# Designing a nanobody against gamma-glutamylcyclotransferase

The target, gamma-glutamylcyclotransferase from Effusibacillus: MNSVFVYGTLRPGQRYHKLIEAYVKHSVSATLSGRLYHLPEGYPALVLASDQSHGKRNGPVRGELLYFSEIAQVLPILDELEDYYSPNDPRNLYERVNVSVVTVRGHSASCMVYLFTPDKLPELERRAVHIPNGDWVQWITANSRLIDP

The starting nanobody, numbered sequentially along its chain: QVKLEESGGGLVQAGGSLRLSCAASERIGSKSIMAWFRQAPGAEREFVAVIQWILGSTYYADSVKGRFTISRDNAKVTVYLQMNNLKREDTAVYFCAVIRNGFISRDPDDYAYWGQGTQVTVSS

All structures and binding changes here are computed predictions, and none is confirmed by measurement.

## CDR3 and CDR2 around target Y43

Consider G102P in the binder's CDR3. Does it raise, lower, or preserve binding?

Prediction: it roughly preserves it. Glycine only grazes target Y43 and L93, whereas the proline ring rests against both and reaches L39 and F116. Meanwhile, binder Q52 gains a hydrogen bond to the target's E41 backbone but leaves Y43, and binder K31 loses packing against target E82 and D83. Gains and losses may cancel. The starting design remains the current lead.

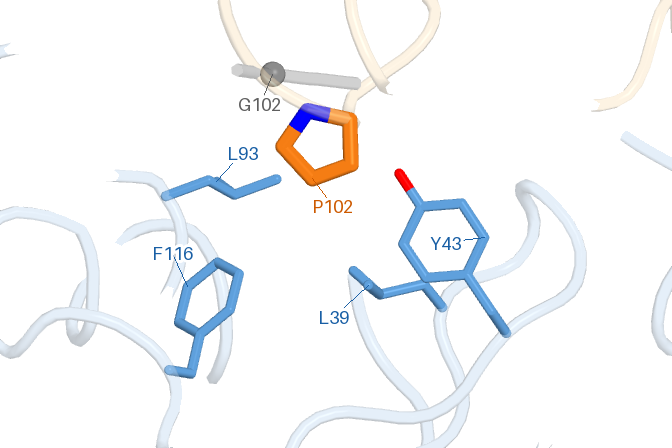
G102P near target L39, Y43, L93 and F116, with the old binder laid onto the new pose; in close-ups, old side chains are gray, new ones orange and target residues blue. These views use one predicted model apiece and draw its polar contacts as dashes; the text counts only contacts that most of the models share.

Is L55E, in CDR2, a gain, a loss, or neutral for binding?

Prediction: a gain. Leucine lies against target R15, Y16, G42 and Y43, with a backbone hydrogen bond to R15. Glutamate keeps that bond and the contacts with the other residues, and adds a salt bridge to R15. Pairing with that positive charge likely explains the benefit. This variant becomes the current lead.

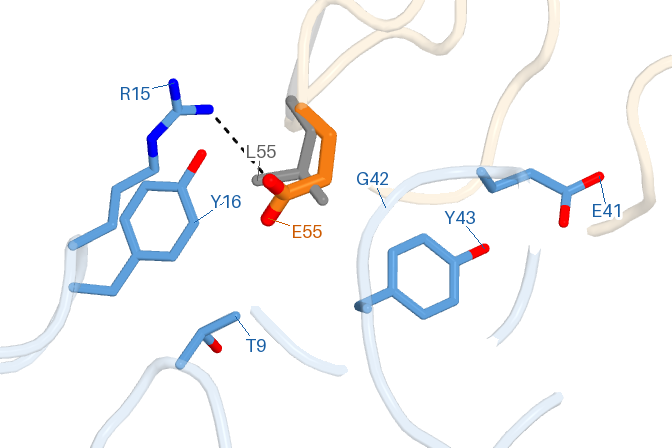
L55E beside target R15, Y16, G42 and Y43.

## CDR1 and the other loops

What is the expected binding outcome of K31R+E55L+F103D?

Prediction: probably much weaker binding. The variant has no reliable pose, so only the old contacts offer clues. K31 in CDR1 forms a salt bridge with target E82 among Y43, L93 and Y94, where the broader arginine might fit poorly. E55L gives up the bridge to target R15. F103D, in CDR3, replaces a ring contacting target L39, L93 and F116 with a small acid near E41 and E123. Blame cannot be assigned to one substitution, and none is kept.

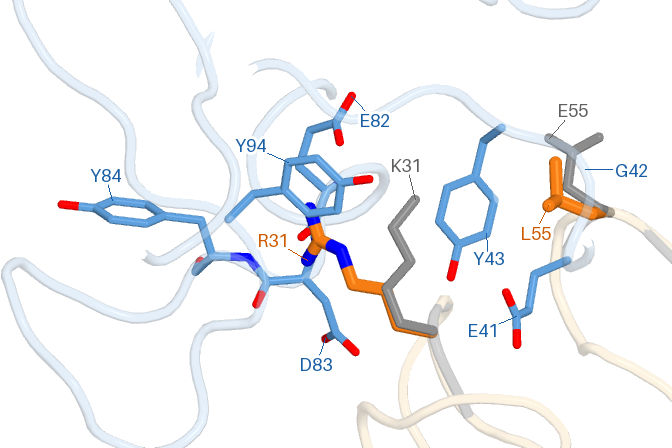
K31R and E55L near target Y43, E82 and D83, with the variant laid onto the earlier design's pose.

What happens to binding when CDR1 carries S30I+I33T?

Prediction: it probably deteriorates sharply. No dependable pose emerges. S30 hydrogen-bonds to the backbone of target E80 and L81, which isoleucine's side chain cannot do, while I33 only brushes target E41. The lost hydroxyl is a plausible cause, but the pair is not separated. The current lead stands.

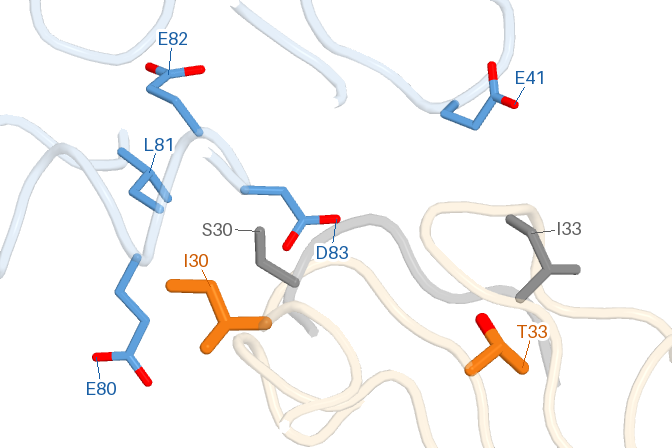
S30I and I33T with target E41, E80, L81 and D83.

## CDR3 and its neighbours

Consider R100H+I104L, both in CDR3. Does the pair raise, lower, or preserve binding?

Prediction: it raises it. Neither arginine nor histidine at 100 holds a steady target contact here. Leucine at 104 keeps isoleucine's packing and backbone hydrogen bond with target E41, but loses those with P149 and R127, respectively. Binder Y59 also loses its bond to the target's P40 backbone. The contacts do not explain the improvement. Both substitutions enter the current lead.

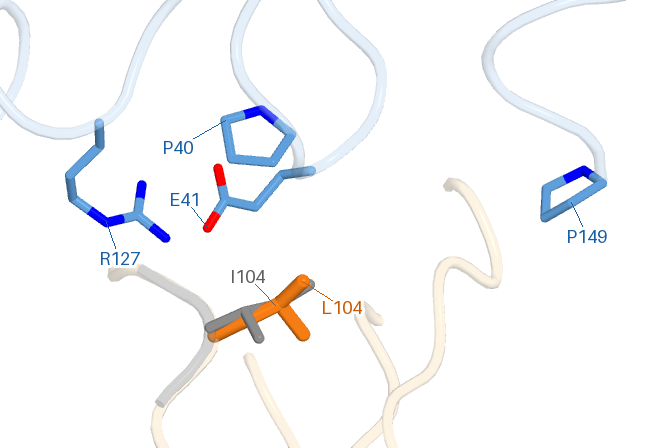
I104L near target P40, E41, R127 and P149.

Would you label I33H+S57N+G102P, spanning all three loops, a gain, a loss, or neutral?

Prediction: a gain. Proline now meets target Y43, L93, F116 and K120, with a backbone hydrogen bond to Y43. H33 has no lasting contact, and N57 loses serine's bond to the target's E41 backbone, though binder Q52 gains one. Binder H100 engages target D83 and the R91 backbone, while binder I54 and E55 shed some contacts. Since G102P alone was predicted to be neutral earlier, any benefit from it may depend on the accompanying changes. All three join the current lead.

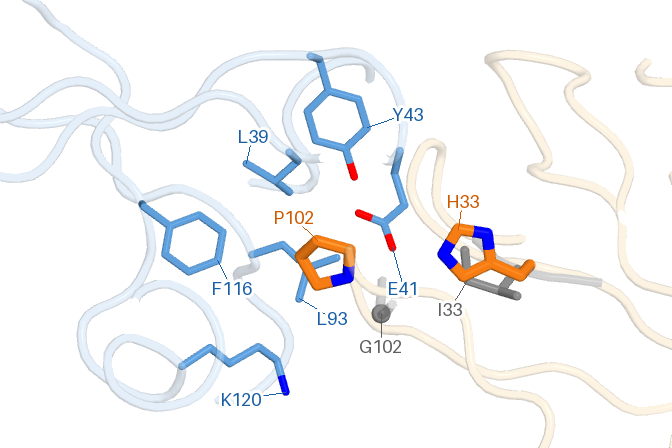
G102P and I33H with target E41, Y43, L93, F116 and K120.

What binding outcome should we expect from N57T+L104G, in CDR2 and CDR3?

Prediction: probably little change. Asparagine hardly reaches target E41, whereas threonine lies against it and hydrogen-bonds to its backbone, as binder Q52 ceases to. Glycine loses leucine's packing against E41 but retains the backbone bonds to target E41 and R127, the latter present again in the current lead. Position 104 seems to work mainly through its backbone, although T57 could mask a loss. Neither substitution is adopted.

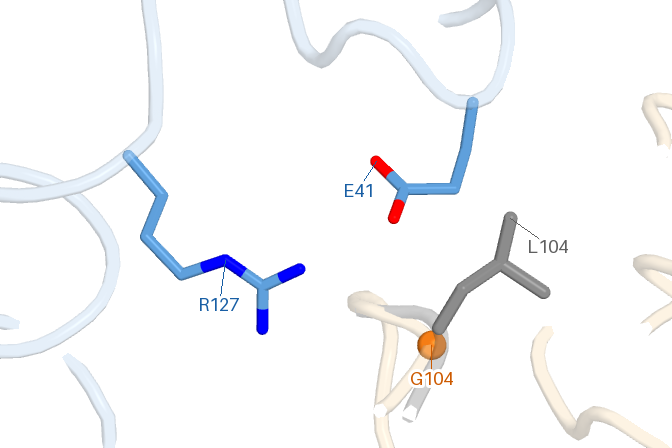
L104G beside target E41 and R127.

How does binding respond when CDR3 carries N101D+P102I?

Prediction: it probably falls steeply. The pose shifts. Residue 101 moves from target K120 to E41, and residue 102 leaves the patch around L93 and F116 for R15, Y16 and G42. Binder R27 trades its salt bridge with target E80 for one with D83, and binder K31 loses contacts with E82 and D83. Proline may be holding the loop in shape, but the added charge could also matter. The current lead is retained.

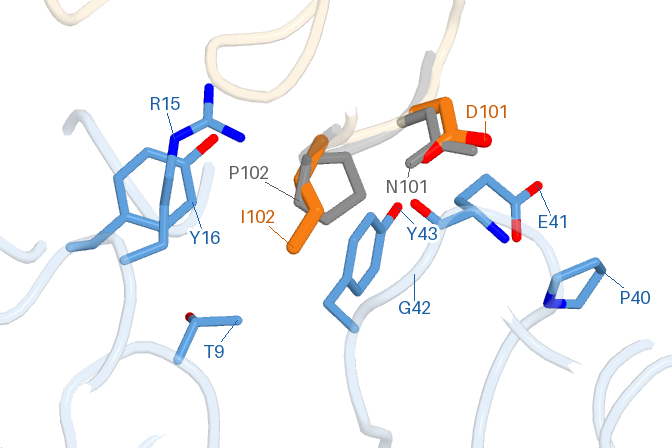
P102I and N101D near target R15, Y16, E41 and G42, with the old binder laid onto the new pose.

Take S30H+P102F, in CDR1 and CDR3. Is binding raised, lowered, or preserved?

Prediction: greatly lowered. The binder finds no convincing placement. Both substitutions put bulky aromatic rings where compact residues sat, S30 against target E80, L81 and D83, and P102 against Y43, L93, F116 and K120. Crowding at either site could be responsible. Both are dropped.

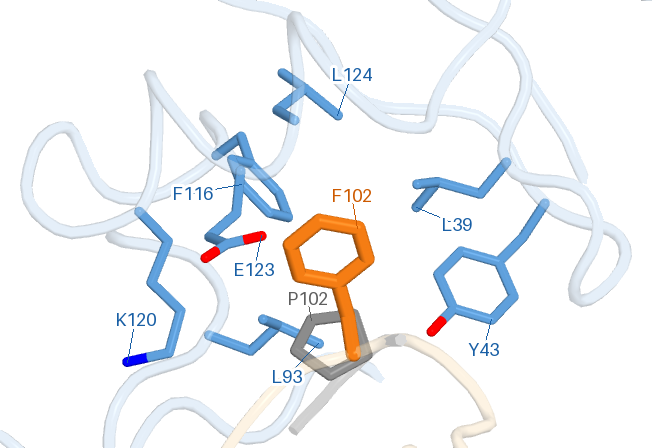
P102F among target L39, Y43, L93, F116 and K120.

Does P102L+F103M+L104N, all in CDR3, count as a gain, a loss, or neutral?

Prediction: a large loss. In a shifted pose, L102 moves toward target R15 and Y16. M103 merely skims the surface, abandoning phenylalanine's contacts with target L39, F116, E123, L124 and R127. N104 lacks the backbone bonds to target E41 and R127, and binder R27 loses its bridge to E80. Removing both the rigid proline and the aromatic ring may unseat the loop, though no substitution is isolated. The current lead stays.

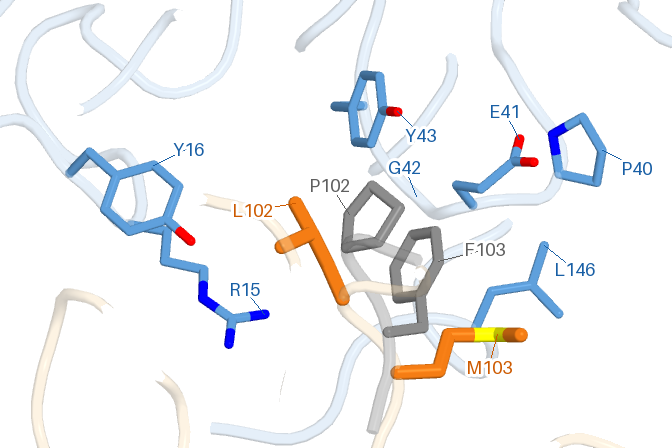
P102L and F103M near target R15, Y16, E41 and L146, with the old binder laid onto the new pose.

## Around target E41 and K120

What is the expected effect on binding of Q52G, in CDR2?

Prediction: probably about none. Glutamine lies against target E41 and hydrogen-bonds to its backbone, while glycine makes no persistent contact. That bond therefore appears dispensable. The current lead keeps Q52.

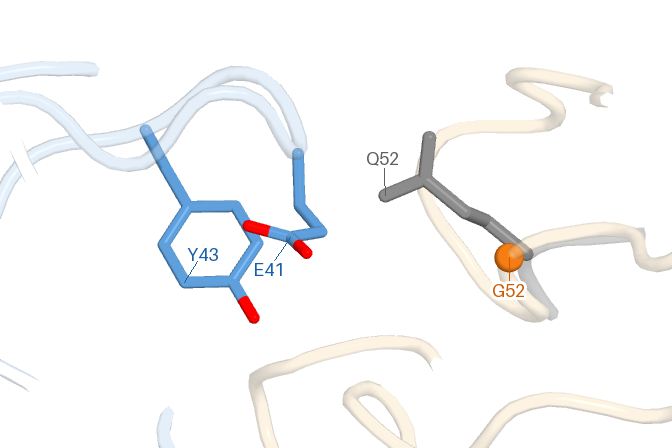
Q52G near target E41 and Y43.

What happens to binding with Q52E+N101F, in CDR2 and CDR3?

Prediction: it probably worsens greatly. No trustworthy pose results. Because glycine is tolerated at 52, losing glutamine's bond is an unlikely explanation. Glutamate might instead repel target E41, or phenylalanine might be too large where N101 meets target K120. Neither is carried forward.

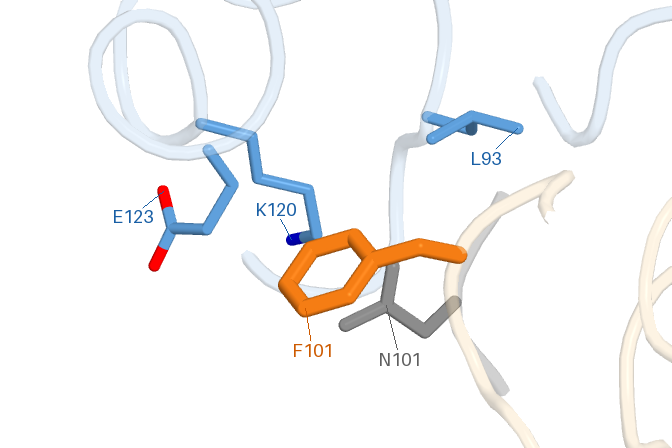
N101F near target L93, K120 and E123.

## Positions across the three loops

Consider D107N+A112D, further along CDR3. Does it raise, lower, or preserve binding?

Prediction: it raises it. The pair removes a negative charge at 107 and adds one at 112. Neither position steadily touches the target before or after, so direct contacts give no explanation, and an effect on loop shape is only a guess. This variant becomes the current lead.

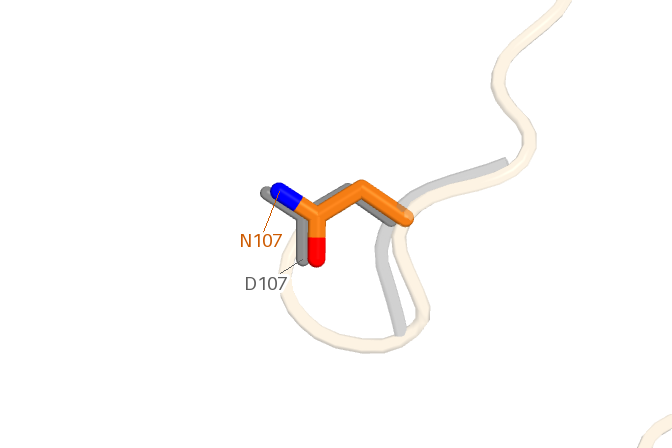
D107N, with no target residue close enough to be drawn.

Is S30N, in CDR1, a gain, a loss, or neutral?

Prediction: a loss. Asparagine reproduces serine's hydrogen bonds with target E80 and D83 and its contact with L81. However, binder K31 loses its bond to the target's L81 backbone and binder H100 leaves D83 and Y85, while binder I54 gains contact with Y16. The larger side chain may displace its neighbours, consistent with the predicted losses for variants carrying isoleucine or histidine here. Serine stays.

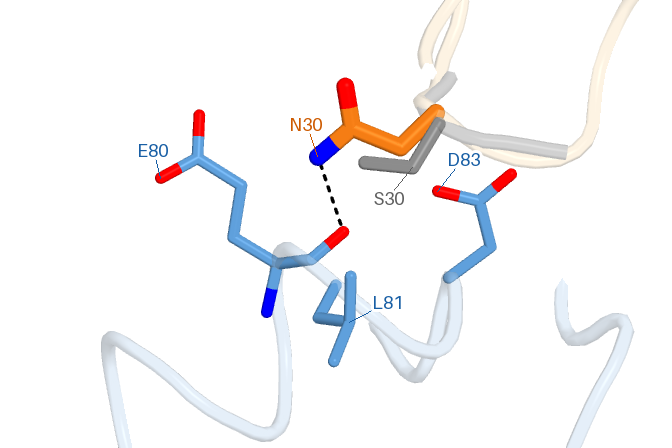
S30N beside target E80, L81 and D83.

What binding outcome is expected for Y59F, in CDR2?

Prediction: probably unchanged binding. Tyrosine has no stable contact in the current lead. Without the hydroxyl, the ring settles against target L146, D148 and P149, and binder I54 and L104 pick up Y16 and P149, respectively. These extra contacts apparently add little, and the current lead keeps tyrosine.

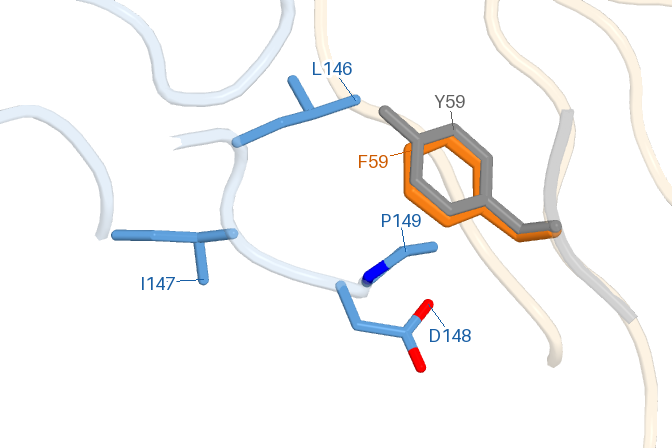
Y59F against target L146, I147, D148 and P149.

## The whole interface

The best design carries I33H+L55E+S57N+R100H+G102P+I104L+D107N+A112D. It has a confidently modelled interface and is predicted to bind far better than the start.

Its sequence: QVKLEESGGGLVQAGGSLRLSCAASERIGSKSHMAWFRQAPGAEREFVAVIQWIEGNTYYADSVKGRFTISRDNAKVTVYLQMNNLKREDTAVYFCAVIHNPFLSRNPDDYDYWGQGTQVTVSS

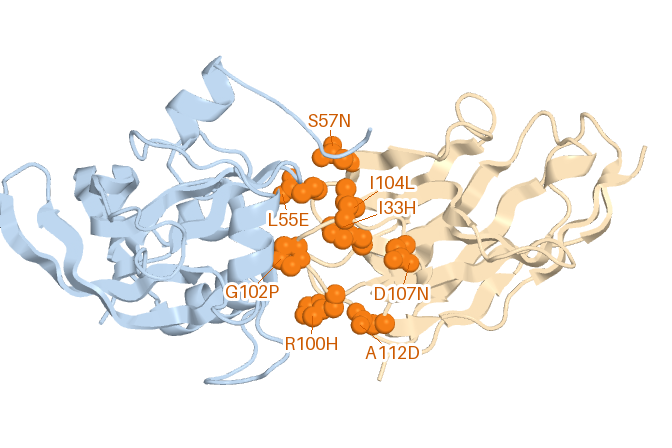
The final complex, with the target pale blue, the binder pale orange and side chains that differ from the start as orange spheres.

What does this target want from a binder? In CDR1, the predictions favor a small serine at 30 against the target's E80 and L81, flanked by positive R27 and K31 pairing with target E80 and E82. In CDR2, they favor an acid at 55 facing target R15, the only improvement traced to a single substitution.

In CDR3, the favored arrangement has H100 beside target D83, Y85 and R91, and a compact proline at 102 against Y43, L93 and F116. An aromatic F103 spans target L39 and the helix bearing E123, L124 and R127, while the backbone at 104 bonds to E41 and R127. The side chains at 52, 59 and 104 appear more forgiving.

The predictions argue against enlarging residue 30. Less certainly, since these changes come only in combinations, they disfavor larger residues at 102, losing the ring at 103, an acid at 52, and an acid or bulky ring at 101.